Engineer: The target is an antibiotic biosynthesis monooxygenase from Bacillota: MIKVIAKSIIKDGELEKVIDLYDELVQKTRQEDGCISYDLFQDINNENILTIVEQWESEEHLETHKKTVHFTRIVPQISDKRLNSEINILTKLK

The starting design is a 65-residue minibinder: DEEETAEEAIRPTLESSLDNQMEYMRAQGVEGEEYEAKIYNFFANFSPEEIELLIEIYAEKLAEQ

Predicted complex (target, then binder):
């Protein structure tokens, strides 16, 4: 079981477009085999800080996710609207 | 050869994403080994094919310095 925490800071003025792009990405990702959860969160102190919290059955499922049409089509459109991103790919210890 | 055409189509978007990340990190005062570690962490947000392109773009930017 793999947990992914993907934090990003969105460029001023791009937030609405990014959230719209996430509508499809989230919907289609949740339908993937091995996707346990895939949720978009917004920081309560800074609306431009968005975090995706993901849970996958395996690293293989996560790698397959990165090759899907919805990933390869949508993620680049989101990525060029970010100022910064940071990702942690985690396994559970406790 | 069709893959090369797809690479040309996405390359400007990937470069823009990398430029944004590099600029932000430098504005925050990130340097040295931490800078390199955060760049490779940033790559983890992308597909394997996109990572190959990002590595190439990053190397070109370093050579321009």
């Amino acid at each position: 079981m793999i947990k992914v925490i993907a934090k990003s800071i969105i460029k001023d003025g791009e937030l609405e477009k990014v959230i719209d792009l996430y509508d499809e990405l989230v919907q289609k990702t949740r339908q993937e085999d091995g996707c346990i959860s895939y949720d978009l969160f917004q920081d309560i102190n800074n609306e431009n800080i968005l975090t995706i919290v993901e849970q996958w059955e395996s690293e293989e499922h996560l790698e397959t996710h990165k090759k899907t049409v919805h990933f390869t089509r949508i993620v680049p459109q989101i990525s060029d609207k970010r100022l910064n991103s940071e990702i942690n790919i985690l396994t559970k210890l406790k | 050869d069709e893959e090369e055409t797809a690479e040309e189509a996405i390359r400007p978007t990937l470069e823009s994403s990398l430029d944004n990340q590099m600029e932000y990190m430098r504005a925050q005062g990130v340097e040295g080994e931490e800078y390199e570690a955060k760049i490779y962490n940033f790559f983890a947000n992308f597909s394997p094919e996109e990572i190959e392109l990002l590595i190439e773009i990053y190397a070109e930017k370093l050579a321009e310095q």

Where do they meet?

Analyst: The site spans the target's helical residues from K66 to D80 and the neighbouring strand from L83 to I89. The binder's first helix runs from target P76 and D80 toward L83, its second meets E86, I87 and K66, and the following loop and third helix reach S79, F71 and K67. All structures and binding effects here are model predictions, and experiments might show something different.

Engineer: Take S16->N/N45->E in the binder. S16 only grazes target D80, while N45 hydrogen-bonds to target S85 and rests against I87. What happens?

Analyst: The pair is predicted to be tolerated, with no clear gain, so the starting design remains our template, the best so far. N16 hydrogen-bonds to the side chain and backbone of target D80. E45 keeps the S85 bond and forms a salt bridge with target R82, but loses the I87 contact. The cost of desolvating its charge may offset the new interactions.

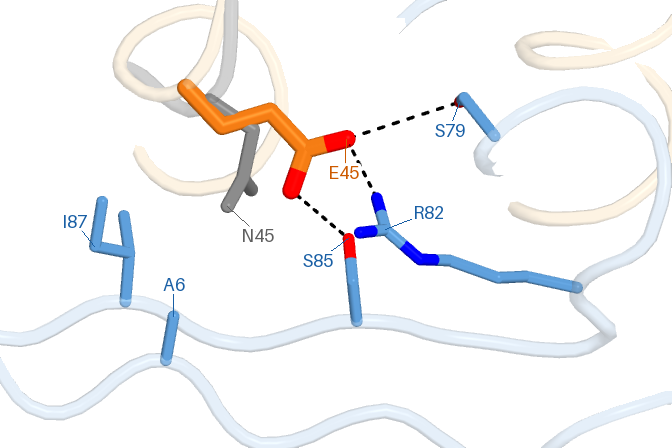
N45->E near target R82, S85 and I87, with the old side chain gray, the new one orange and target residues blue. Only one of the repeated predictions is pictured each time, with dashes for its possible hydrogen bonds; the description keeps to bonds found in a majority of the models.

Engineer: What about Y24->W/F46->M? Y24 lies against target I9, L83 and N84, and F46, in the loop, against S79.

Analyst: This variant ranks far lower, and its position on the target cannot be predicted reliably. Tryptophan may be too bulky for the tyrosine's patch, or flexible methionine may replace a flat ring poorly, but the effects cannot be separated.

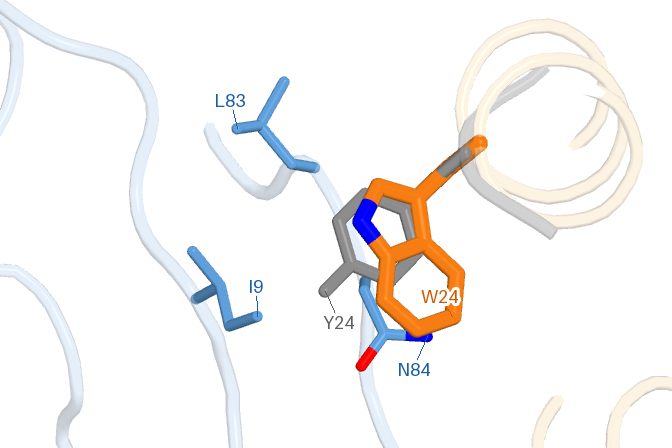
Y24->W laid onto the template's pose, beside target I9, L83 and N84.

Engineer: And S16->T/S17->Y/N20->Y/N45->H? Besides the S16 and N45 contacts, this involves hydrogen bonds from S17 to target S79 and D80, and from N20 to the target backbone at D80 and R82.

Analyst: It is predicted to bind far more weakly, with no dependable binding arrangement. Small polar side chains can approach a backbone closely, so tyrosines at 17 and 20 plausibly crowd the interface, though any of these mutations could contribute.

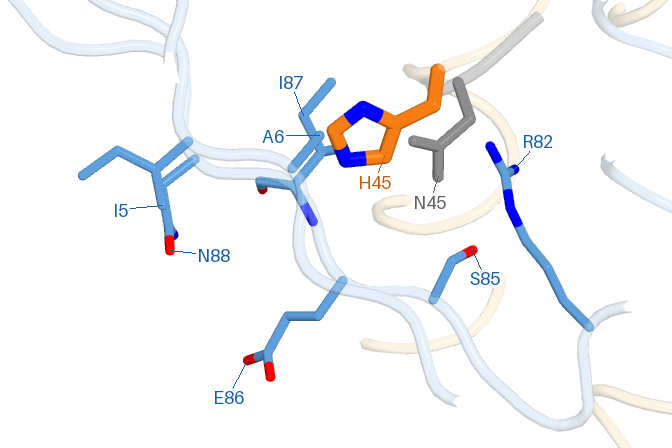
N45->H overlaid on the template's pose, near target R82, S85, E86 and I87.

Engineer: How does S16->R/E50->Q fare? S16 skims target D80, and E50, in the third helix, only brushes F71, T72 and P76.

Analyst: It is predicted to strengthen binding greatly, and becomes the template. R16 forms a salt bridge with target D80, Q50 hydrogen-bonds to the backbone of target T72, and binder L14 settles against P76. Arginine offers reach and a complementary charge, while glutamine can donate a hydrogen bond where glutamate cannot. Either or both could explain the gain.

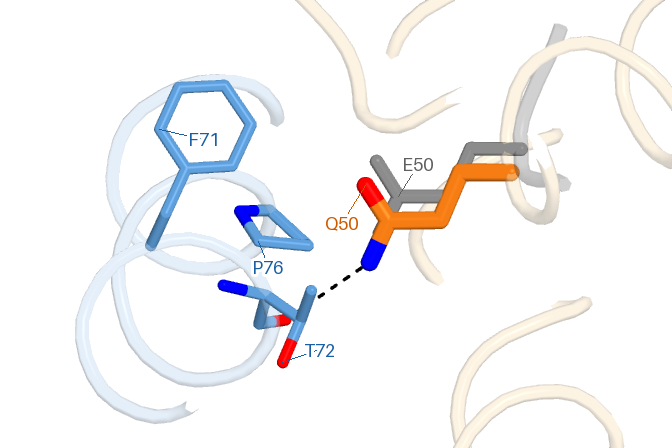
E50->Q beside target F71, T72 and P76.

Engineer: Consider E36->D/F42->M/A44->M/N45->G in the second helix. E36 has no lasting target contact, F42 grazes target S79 and S85, A44's backbone hydrogen-bonds to K66, and N45 bonds to S85.

Analyst: This ranks higher, and all four mutations enter the template. M44 keeps the backbone bond and adds packing against target I87. G45 gives up the S85 bond, M42 makes only light contact, and D36 stays uninvolved. Binder F46 now reaches target V75, while L14 loosens from P76. Methionine's length and the room left by glycine may improve nonpolar packing, though neither is tested alone.

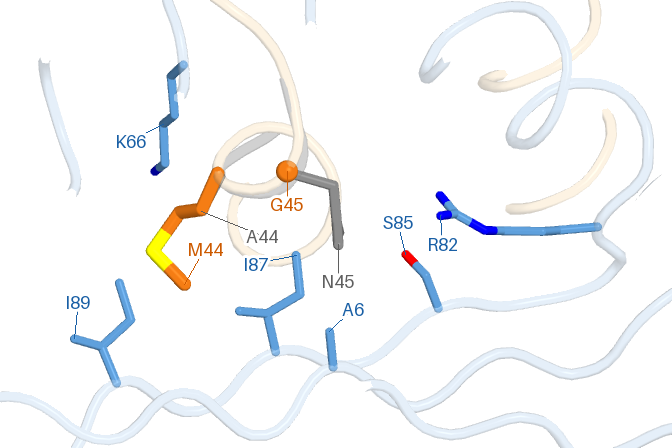
N45->G and A44->M with target K66, S85, I87 and I89.

Engineer: What of E34->A/L53->I, in the second and third helices? Neither residue consistently touches the target.

Analyst: The ranking hardly moves, so the template stays. Both replacements remain off the interface. Binder M44 picks up contact with target I89, without evident benefit.

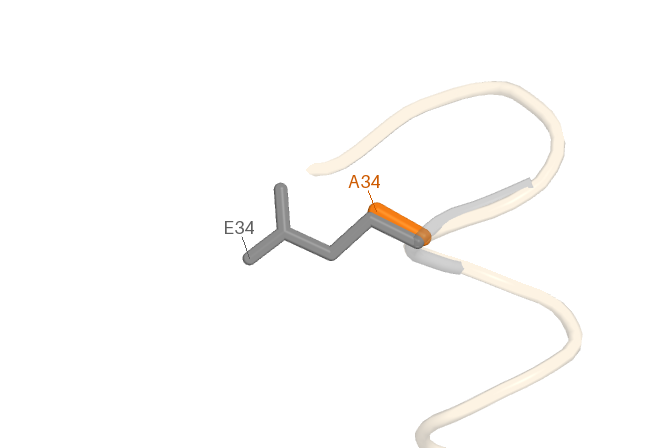
E34->A, with no target residue close enough to draw.

Engineer: And T5->E/E64->A? These sit near the binder's ends, without persistent target contacts.

Analyst: They are predicted to be tolerated, but are not carried forward. Neither new residue engages the target, so moving a negative charge between these spots probably matters little.

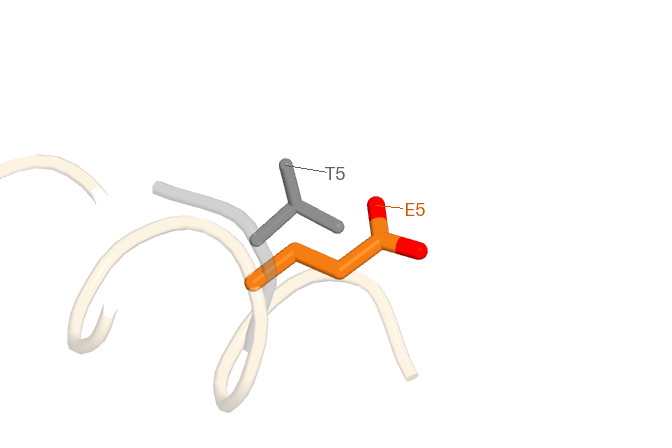
T5->E, with no target residue in drawing range.

Engineer: What does E23->D/L53->I do? E23 is in the first helix and, like L53, has no regular partner on the target.

Analyst: Predicted binding is essentially unchanged, and the template holds. Both swaps preserve chemical character and create no contacts, which likely explains the indifference.

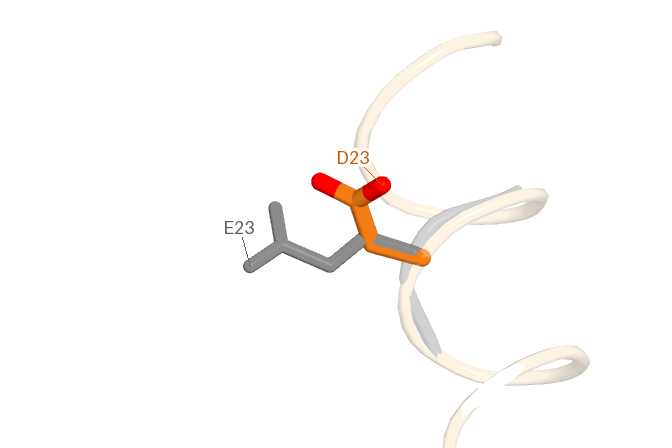
E23->D, with no target residue near enough to show.

Engineer: Next is N20->A/Y24->M/F46->Y/P48->A. N20 now hydrogen-bonds to target K11 as well as the D80 and R82 backbone. Y24 covers target I9, L83 and N84, F46 meets V75 and S79, and P48 leans on K67.

Analyst: The set is predicted to destabilize the complex severely. A20 loses the hydrogen bonds, M24 loses target I9, and A48 leaves K67. Y46 gains a hydrogen bond to target S79 but gives up V75. These losses probably outweigh that bond and an added contact between binder M44 and target I89.

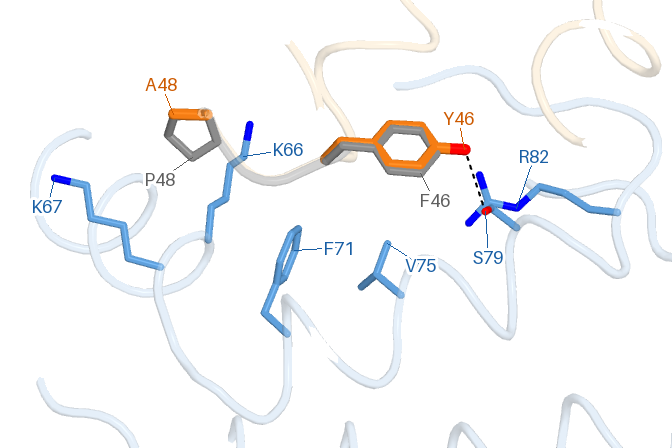
F46->Y and P48->A near target K67, F71, V75 and S79.

Engineer: How about T13->V/L14->S/N41->D/F46->L? T13 rests on target P76 and D80, L14 brushes P76, N41 lies against I87 and bonds to its backbone, and F46 contacts V75 and S79.

Analyst: It ranks far below the template, and no trustworthy placement emerges from which to read contacts. One possible cause is that aspartate lacks asparagine's donor group and brings negative charge near target E86. Losing the ring at binder position 46 may also hurt.

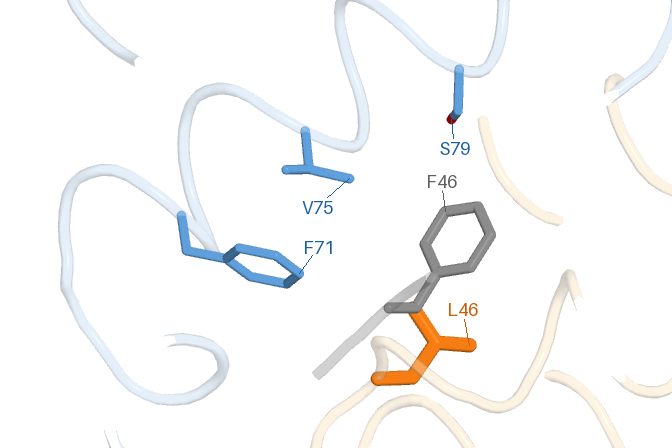
F46->L superimposed on the template's pose, with target F71, V75 and S79.

Engineer: And F46->V/Q50->Y? F46 sits against target V75 and S79, and Q50 bonds to the T72 backbone.

Analyst: This is predicted to be highly damaging, leaving the binding geometry uncertain. Valine may be too short to fill the phenylalanine's space, and tyrosine is unlikely to reproduce glutamine's bonding geometry. Either could be responsible.

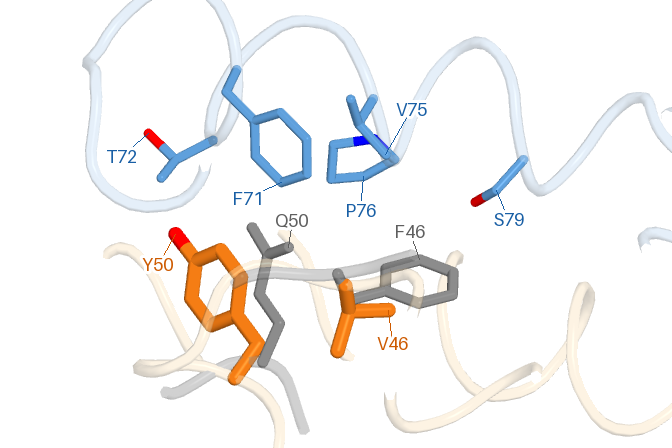
F46->V and Q50->Y laid onto the template's pose, near target T72, V75, P76 and S79.

Engineer: What happens with E23->D/F43->M? Neither E23 nor F43, in the second helix, maintains contact with the target.

Analyst: It ranks about level with the template, which is kept. Neither replacement gains a contact. Position 43 neighbours interface residues, but its ring appears dispensable.

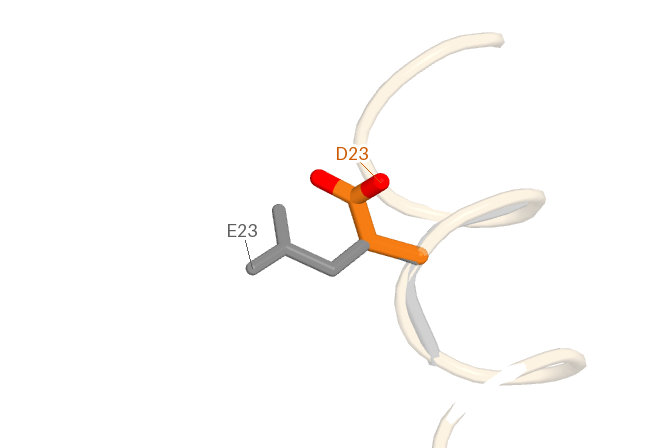
E23->D in this variant, with no target residue close enough to appear.

Engineer: And F43->M/I57->L? I57, in the third helix, also lacks a steady target partner.

Analyst: The pair is predicted to be tolerated, and the template is unchanged. M43 and L57 stay off the target and may simply preserve the binder's hydrophobic packing. Binder M44 again reaches target I89 with no clear advantage.

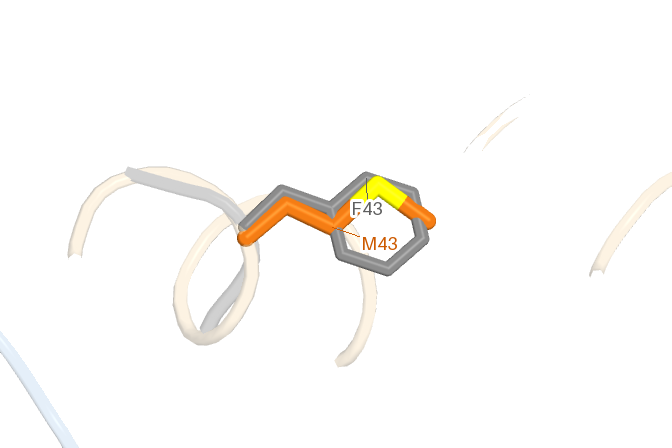
F43->M, with no target residue within drawing distance.

Engineer: Take L14->F/N20->L/M42->Q/F46->Y. L14 lightly touches target P76, and M42 skims S85 and I87. N20 bonds to target K11, D80 and R82, while F46 meets V75 and S79.

Analyst: It is predicted to weaken binding greatly, despite new contacts. F14 presses on target P76, Q42 hydrogen-bonds to N84 and S85, Y46 keeps its packing and bonds to R82, and M44 reaches I89. However, L20 merely rests against target K11, binder S17 loses its bonds to S79 and D80, and T13 leaves P76. The additions apparently cannot compensate for disrupting the first helix's polar network.

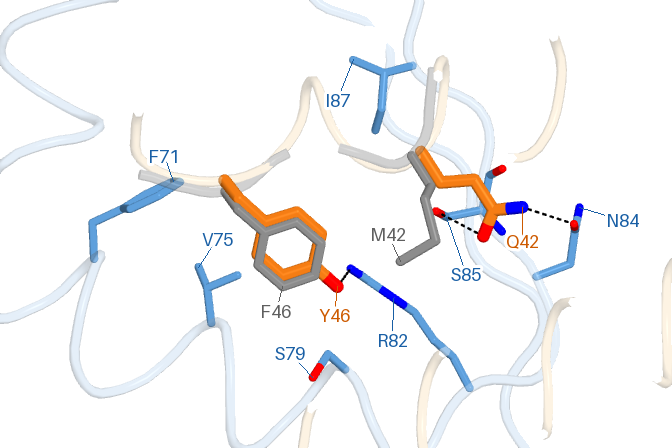
F46->Y and M42->Q among target V75, S79, R82, N84 and S85.

Engineer: What about N20->Q/N41->L? Both asparagines bond to the target backbone, N20 at D80 and R82, and N41 at I87.

Analyst: The variant is predicted to bind much more weakly and cannot be placed with confidence. Leucine has no side-chain hydrogen-bonding group, and glutamine's extra carbon may push its amide out of register. The pairing leaves open whether Q20 alone would be tolerated.

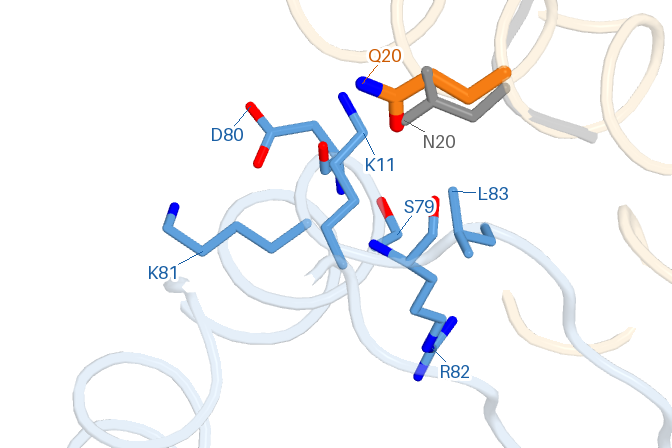
N20->Q overlaid on the template's pose, beside target K11, D80 and R82.

Engineer: And N20->Y/G45->I? N20 has its bonds to target K11, D80 and R82, while G45 just grazes F71, V75 and I87.

Analyst: This ranks far lower, and the binder shifts on the target. Y20 lies against target K11 without the hydrogen bonds, I45 finds no lasting contact, and binder N41 and M44 lose their packing against I87. Added bulk at either position may prevent the helices from seating as before.

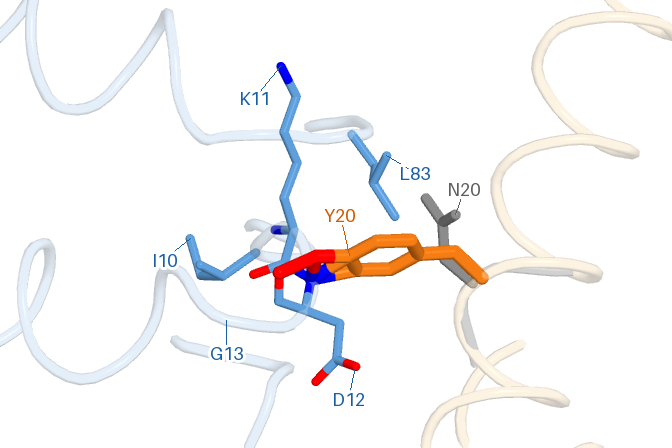
N20->Y with the old binder laid onto the new pose, near target K11, D12 and L83.

Engineer: How does T13->H/F46->D compare? T13 contacts target P76 and D80, and F46 contacts V75 and S79.

Analyst: It is predicted to destabilize the complex substantially. H13 keeps its packing and adds a hydrogen bond to target D80, but D46 only brushes K66, F71 and V75. Binder S17 loses its bonds to S79 and D80, and M44 trades target I87 for I89. A short, charged side chain facing a largely nonpolar patch seems the likelier cause, though histidine may contribute.

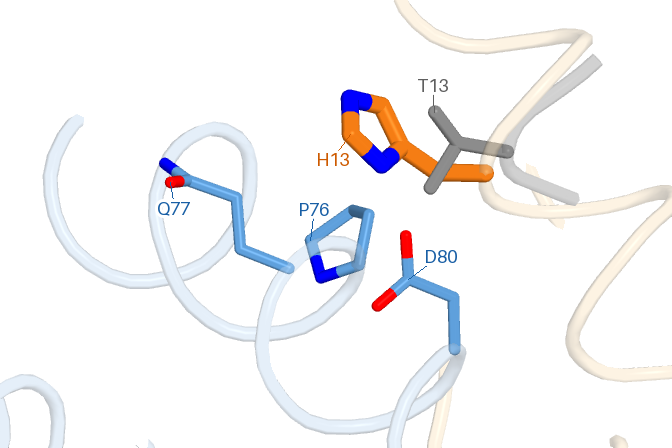
T13->H beside target P76, Q77 and D80.

Engineer: Which design is best overall?

Analyst: The template carrying S16->R/E36->D/F42->M/A44->M/N45->G/E50->Q. It ranks far higher than the start, and its interface is predicted with confidence. Its sequence is: DEEETAEEAIRPTLERSLDNQMEYMRAQGVEGEEYDAKIYNMFMGFSPEQIELLIEIYAEKLAEQ

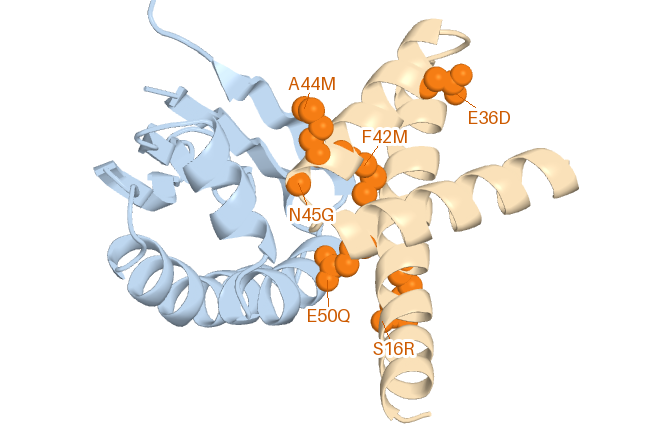
The final complex, with the target pale blue, the binder pale orange and side chains that differ from the start as orange spheres.

Engineer: So what does this target want from a binder?

Analyst: The predictions favor polar side chains that fit against its exposed backbone: binder S17 at target D80, N20 at D80 and R82, Q21 at S85, N41 at I87, and Q50 at T72. They also favor arginine at 16 opposite target D80, although its benefit is seen only together with Q50.

Around these bonds, the modelled packing comes from binder I10 and T13 on target P76, Y24 on I9, L83 and N84, F46 on V75 and S79, and P48 on K67. A long nonpolar side chain at 44, reaching target I87, and glycine at 45 belong to the favored combination.

The predictions argue against bulky or nonpolar replacements for the backbone-binding residues. Every variant replacing binder N20, Y24, N41 or F46 ranks far lower, though always alongside other mutations, so these are best preserved. Mutations confined to positions off the interface make little difference, and extra contacts appear to be a poor trade for the hydrogen bonds of S17 and N20.